Student: Here are the target, chloroplast ribosomal protein uL18c from Bathycoccaceae, and a 90-residue minibinder.

Target: MTPKEAKRQQRHRKIRSKISGSSERPRISVYRSNQHVYVQVIDDENQKTIAALGTMSASVKAVIGSEEWKGKTVESAEQVGKMLGAVCVEKGITQAVFDRGGFLYHGRVKAIADGARAAGVAM

Starting binder: SDEDEIKDEVKVLKKNKKKLKKLYKIAKKMKKDDKKKLKKLMKEMKKVLIDVDMEGLIPVFGEPMEVQGPAAPLKDLIEILENQIEELEQ

Modelled complex:
């Protein structure tokens, strides 16, 4: 096995080692494209989506604006996180496990987590 | 729970990416008020999201497909799947 093959296999095991959520501490799962972010809150024990939101959602556009470039910003990602966190708290969910979805924890991905924490969701 | 599971996951992602590219071509050429074709595109997009374990995002992609048109949400979903394939194949 070459060193390059060994490194690739190690990275794949890291990705496959997925975080799991529960009813009391659901999983916040994040996906991003170049233009937008998408987030869902998942109770893995019951295979149930508790909440989901993205920068394309009408509710988010009502706050950040409808211009296409508004979906790319750290500020819009933070707003998504705040709105998502508020929904969680309204449903009695005050803690979660953050699943960065294979994306680096910075920029828009980090902003989502920061927004959810600001709304009252411990992570 | 090893390299075979990753290859299977990549295969599922690639199959669905190819399907989404076909849907995207239709979305770019369709008339903006073609409600029948839009409903068909949304049904196929839902099947993709279920198949790739993103079922919770069905309304998040579906709402803008209905309001703003199907092309941009489908393009974003293709890019999301492409990023996941790239991560798994590294």
């Amino acid at each position: 096995m070459t060193p390059k093959e060994a490194k690739r296999q190690q990275r794949h095991r890291k990705i496959r080692s997925k975080i799991s959520g529960s009813s009391e501490r659901p999983r916040i799962s994040v996906y991003r494209s170049n233009q937008h972010v998408y987030v869902q809150v998942i109770d893995d024990e019951n295979q149930k989506t508790i909440a989901a939101l993205g920068t394309m959602s009408a509710s988010v556009k009502a706050v950040i604006g409808s211009e296409e470039w508004k979906g790319k910003t750290v500020e819009s990602a933070e707003q998504v996180g705040k709105m998502l966190g508020a929904v969680c708290v309204e449903k009695g969910i005050t803690q979660a496990v953050f699943d960065r979805g294979g994306f680096l924890y910075h920029g828009r991905v980090k902003a989502i987590a920061d927004g959810a924490r600001a709304a009252g969701v411990a992570m | 729970s090893d390299e075979d599971e990753i290859k299977d996951e990549v295969k599922v992602l690639k199959k669905n990416k190819k399907k989404l590219k076909k849907l995207y071509k239709i979305a770019k050429k369709m008339k903006k008020d073609d409600k029948k074709k839009l409903k068909k595109l949304m049904k196929e997009m839902k099947k993709v999201l279920i198949d790739v374990d993103m079922e919770g995002l069905i309304p998040v992609f579906g709402e803008p497909m209905e309001v703003q048109g199907p092309a941009a949400p489908l393009k974003d979903l293709i890019e999301i799947l492409e990023n996941q394939i790239e991560e798994l194949e590294q």

Where do they meet?

Tutor: Mainly on the target's strands and nearby loops. Binder helix 3 lays Met54, Leu57, Val60 and Phe61 over the patch around target Tyr31 and Tyr38, while helix 4 adds Asp76, Glu79 and Ile80. Every structure and outcome here is a computed prediction, untested by experiment.

Student: What does G56T+V60I+F61L do to the binder?

Tutor: It brings a large predicted loss, with no reliable pose. Originally, Gly56 hydrogen-bonds through its backbone to target Gln40, and Val60 and Phe61 rest against target Tyr38. Reshaping this surface may spoil the fit, but no single edit can be blamed.

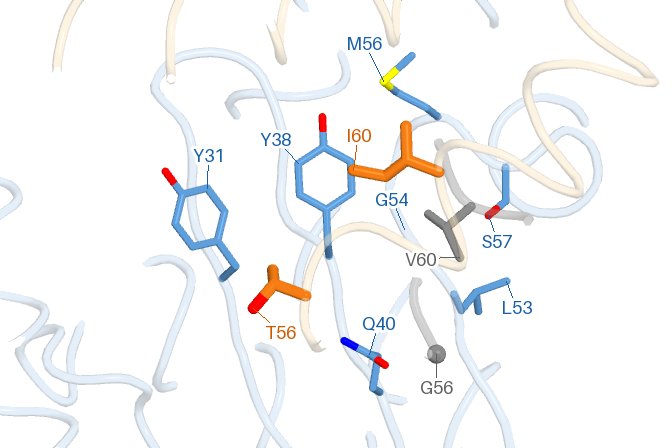
V60I and G56T near target Tyr38, Gln40 and Leu53, with old side chains gray, new ones orange and target residues blue. The close-ups each come from a single predicted structure, whose polar contacts are dashed; a bond that most other predictions lack is treated as absent in the text.

Student: And I80W?

Tutor: Predicted binding is sharply reduced, and the binder's placement becomes uncertain. Ile80 sits against target Tyr31 and Tyr38, where tryptophan is probably too bulky.

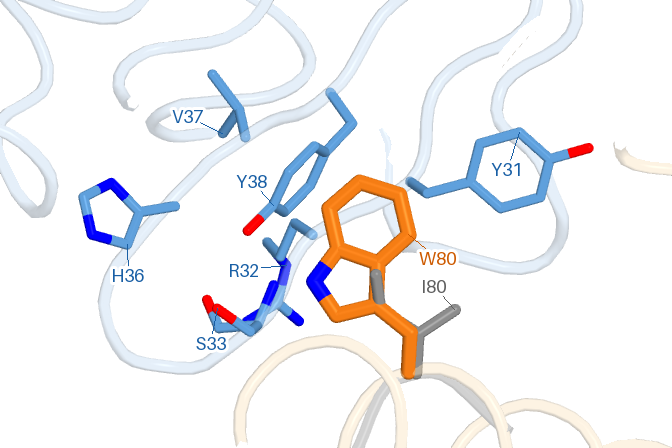
I80W, overlaid on the earlier pose, near target Tyr31, Ser33 and Tyr38.

Student: What about N83F?

Tutor: That is predicted to be helpful and becomes the working design. Asn83, in helix 4, only grazes target Arg32 and Phe103. Phenylalanine packs against Phe103, plausibly because a nonpolar ring suits this aromatic neighbor better than an amide.

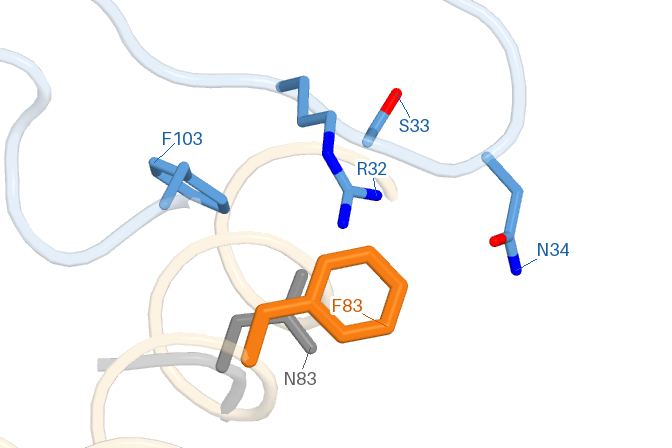
N83F near target Arg32, Asn34 and Phe103.

Student: How does D51E+I80V fare?

Tutor: It is far inferior by the score. Position 51 has no lasting target contact either way. Valine keeps Ile80's contacts with target Tyr31 and Tyr38 but loses Ser33, and binder Asp76 stops packing against Tyr38. These modest shifts hardly explain such a drop.

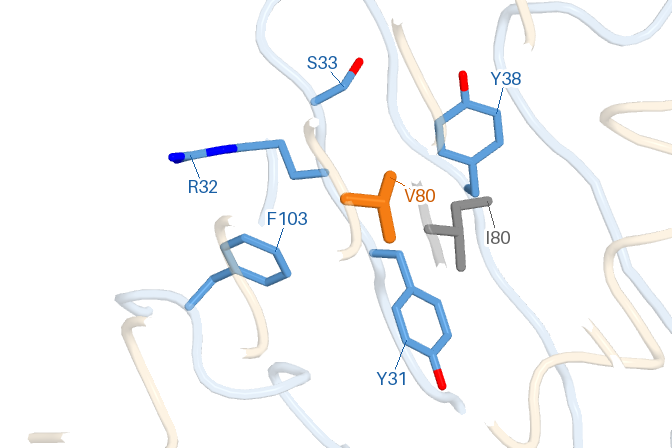
I80V near target Tyr31, Ser33 and Tyr38.

Student: And D51E+P64Y?

Tutor: This gives a predicted gain, and both edits enter the working design. Pro64, in helix 3, touches target Met56; tyrosine also reaches His36. Binder Glu87 now meets target Leu104 too. The broad ring is a likely contributor, since Glu51 stays off the interface, though neither edit is isolated.

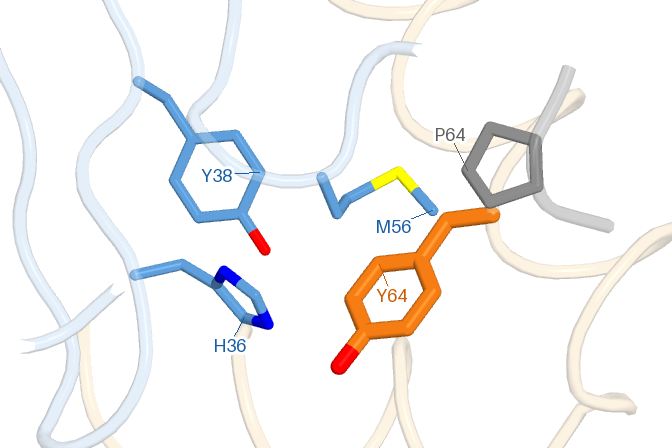
P64Y near target His36, Tyr38 and Met56.

Student: What happens with Y64P+F83N?

Tutor: It is predicted to bind much more weakly, with no dependable pose. It removes Tyr64 from target His36 and Met56, and Phe83 from target Phe103 and the Arg32 to Asn34 stretch. What remains is the starting binder plus D51E, suggesting that Glu51 does not help by itself.

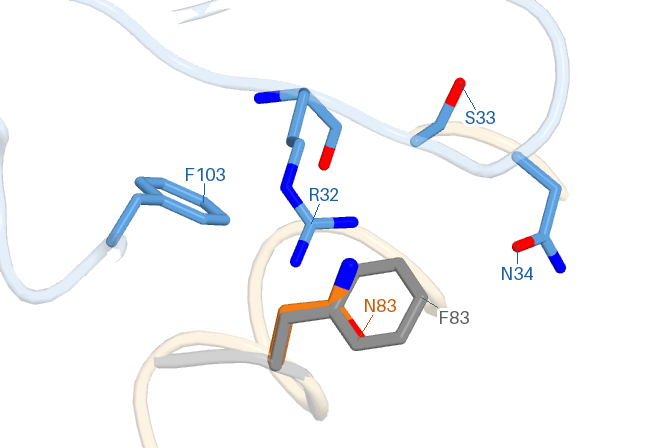
F83N, overlaid on the earlier pose, near target Arg32, Asn34 and Phe103.

Student: What about E9Y+M45F+I80V?

Tutor: Predicted binding is improved, so all three join the working design. Unlike Glu9, Tyr9 in helix 1 packs against target Ile15. Position 45 remains off the interface. Val80 keeps Ile80's partners and adds target Arg32. Binder Asp2 gains a salt bridge to target Lys18, and binder Asp53 a hydrogen bond to target Tyr31, although Phe83 leaves target Phe103. Credit cannot be divided, but I80V has now appeared in both a loss and a gain, so its companions seem to matter.

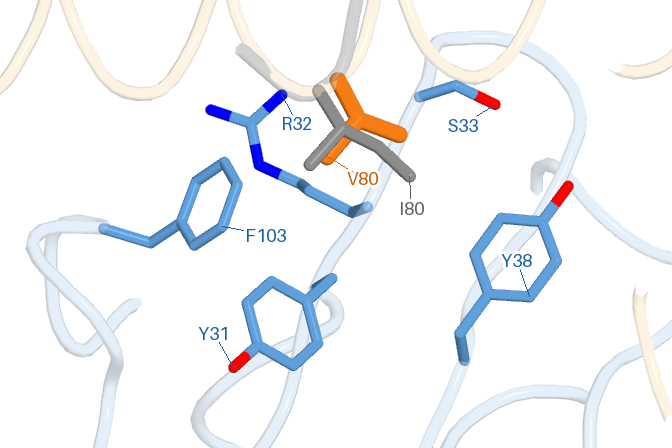
I80V near target Tyr31, Arg32, Ser33 and Tyr38.

Student: And I26K+L57F+V80N?

Tutor: The predicted loss is large. Position 26 stays clear of the target. Phe57 keeps leucine's partners and adds target Val39 and Ala52, but binder Val60 loses target Tyr38 and Leu53. Asn80 hydrogen-bonds to target Arg32's backbone while giving up Tyr31 and Ser33. The larger ring may displace its neighbor, and an amide may suit the tyrosine patch poorly.

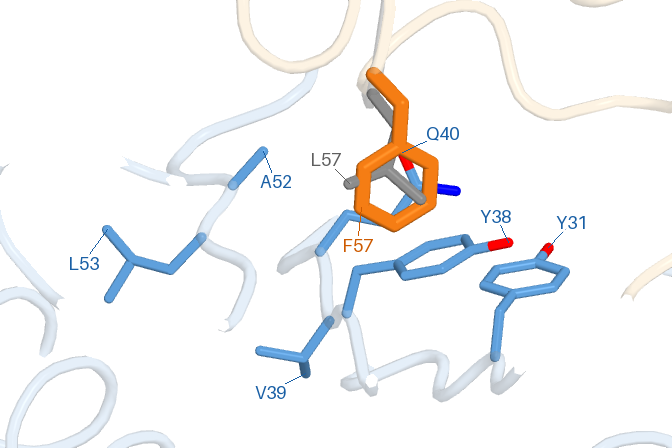
L57F near target Tyr31, Tyr38, Val39 and Ala52.

Student: What does E5D+D8E+E89Q do?

Tutor: Predicted binding is essentially unchanged, and the working design stays. Position 5 only brushes the target's helix around Ile15, before and after. Asp8 packs against Ile15, whereas Glu8 just skims target Arg11. Position 89 has no stable contact.

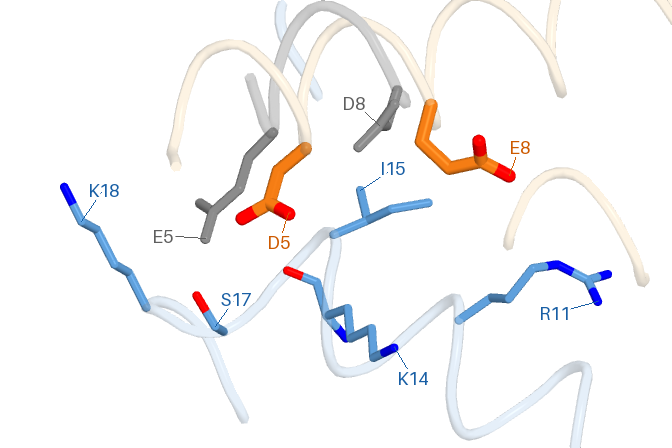
E5D and D8E near target Arg11, Lys14, Ile15 and Lys18.

Student: And just E5D+D8E?

Tutor: That is predicted to be harmless, without benefit. Asp5 forms a salt bridge with target Lys18, as does binder Glu55 with target Arg13, while position 8 loses target Ile15. Such peripheral charge pairs may add little because water competes for them.

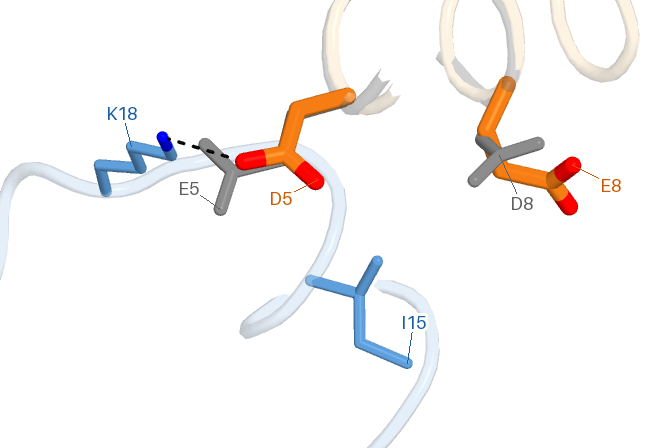
E5D and D8E near target Ile15 and Lys18.

Student: How about E5D+L38R+V52A?

Tutor: It is about level by the score. Asp5 and Arg38 hold no contacts, and position 52 only grazes target Tyr31 with either side chain. Binder Asp53 loses its hydrogen bond to Tyr31, apparently at little cost.

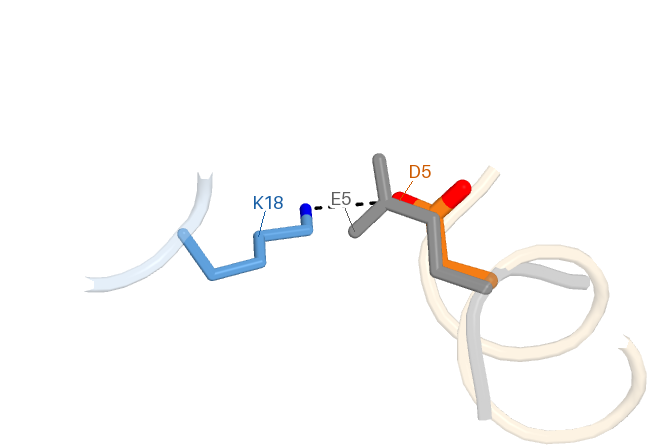
E5D near target Lys18.

Student: And E5D alone?

Tutor: There is no clear predicted change, so the working design stands. Glu5 skims target Ile15 and Lys18, and Asp5 only Ile15. Either acid seems acceptable at this edge.

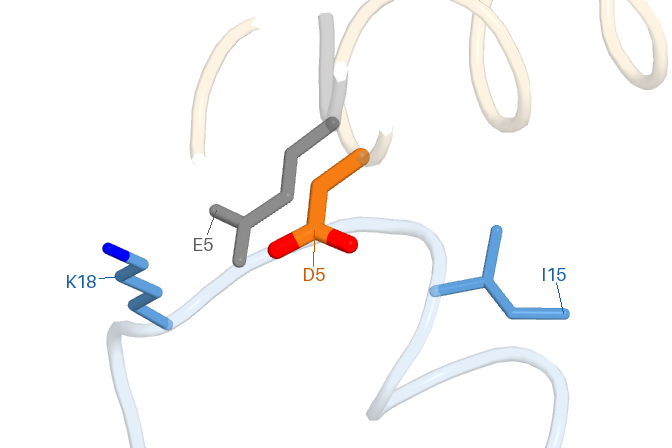
E5D near target Ile15 and Lys18.

Student: What comes of Y9L+V60F+E63A?

Tutor: It is predicted to be very harmful. Leu9 loses target Ile15. Phe60 trades valine's seat on target Tyr38, Ala52 and Leu53 for Gly54 and Ser57, perhaps because the ring cannot fit. Ala63 gives up glutamate's packing on target Ser57 and hydrogen bond to the Ala58 backbone. Any of these could contribute.

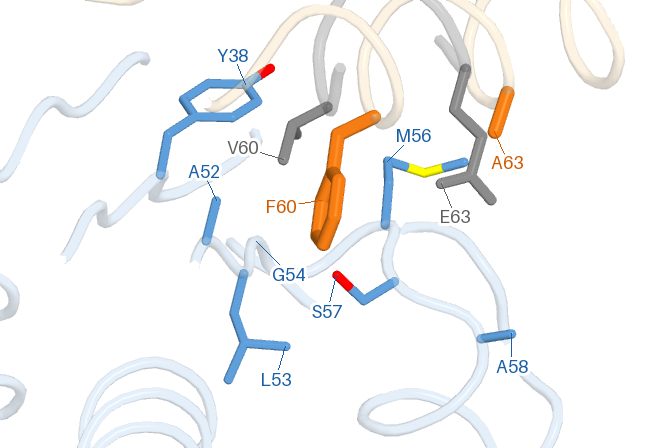
V60F and E63A near target Tyr38, Leu53, Ser57 and Ala58.

Student: And V80W+F83W?

Tutor: Predicted binding is greatly reduced. Trp80 keeps target Tyr31 and reaches Phe103 but loses Arg32, Ser33 and Tyr38. Trp83 moves from target Ser33 and Asn34 to Gly102 and Phe103, and binder Glu79 loses a hydrogen bond to target Asn34. The added bulk probably shifts helix 4, consistent with I80W.

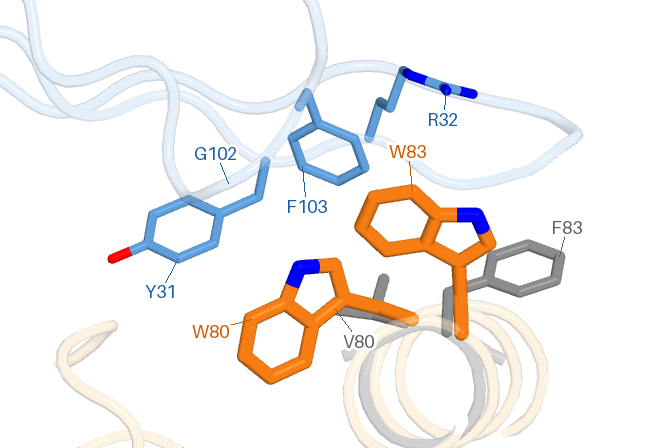
V80W and F83W, with the old binder overlaid on the new pose, near target Tyr31, Gly102 and Phe103.

Student: What about M54P+Q84D?

Tutor: This is far inferior by the score, and no trustworthy pose emerges. Met54 and Gln84 normally both touch target Tyr31; Gln84 also packs against target Phe103 and hydrogen-bonds to the Gly101 backbone. Proline may disturb helix 3, while aspartate is shorter and cannot donate that bond.

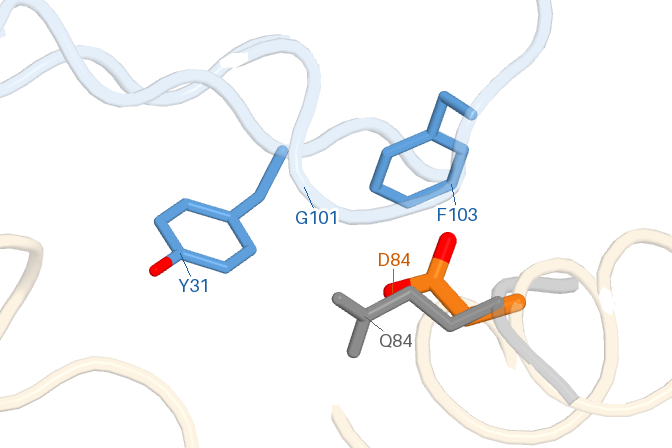
Q84D, overlaid on the earlier pose, near target Tyr31, Gly101 and Phe103.

Student: And F83Y+Q84M?

Tutor: It is predicted to bind more weakly. Tyr83 keeps phenylalanine's packing and adds a hydrogen bond to target Asn34. Met84 retains target Tyr31 and Phe103 but loses the Gly101 bond, and binder Glu87 loses its salt bridge to target Arg32. Those polar losses may outweigh the addition.

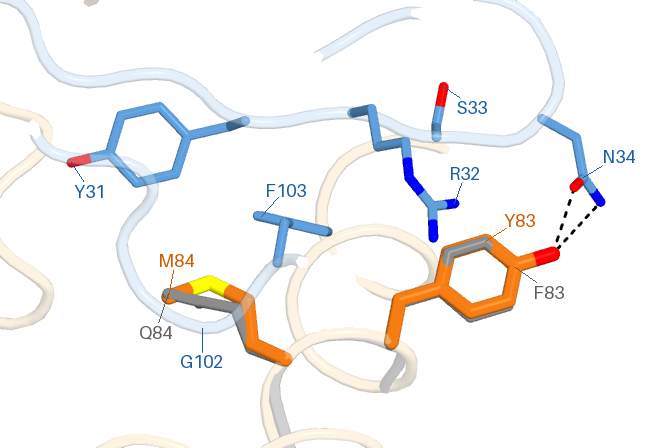
F83Y and Q84M, with the old binder overlaid on the new pose, near target Tyr31, Asn34 and Phe103.

Student: Which design is best overall?

Tutor: The working design carrying E9Y+M45F+D51E+P64Y+I80V+N83F. It is far superior to the start by the score, with a confidently modelled interface.

Final binder: SDEDEIKDYVKVLKKNKKKLKKLYKIAKKMKKDDKKKLKKLMKEFKKVLIEVDMEGLIPVFGEYMEVQGPAAPLKDLIEVLEFQIEELEQ

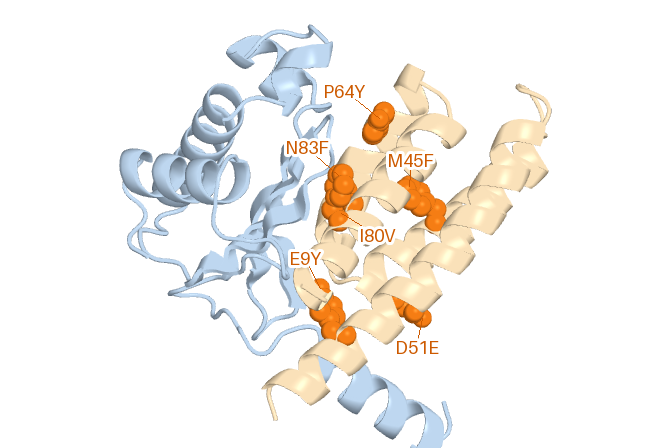
The final complex, with the target pale blue, the binder pale orange and the changed side chains as orange spheres.

Student: So what does this target want?

Tutor: The predictions favor a close nonpolar fit over target Tyr31 and Tyr38, supplied by binder Met54, Leu57, Val60, Phe61 and a compact aliphatic residue at 80, with Gly56 beside target Gln40. Around that center they favor aromatic rings at binder 83 and probably 64 and 9; only Phe83's benefit is isolated.

The favored design also keeps polar partners: binder Asp53 for target Arg16 and Arg27, Glu63 for the Ala58 backbone, Asp76 for Ser33 and Tyr38, Glu79 for Asn34, Gln84 for the Gly101 backbone and Glu87 for Arg32. Swapping acids at binder 5 and 8 makes little predicted difference. The predictions argue against tryptophan at 80 and, less certainly because those edits come in groups, against rings at 57 or 60, asparagine at 80, proline at 54 and replacing Gln84.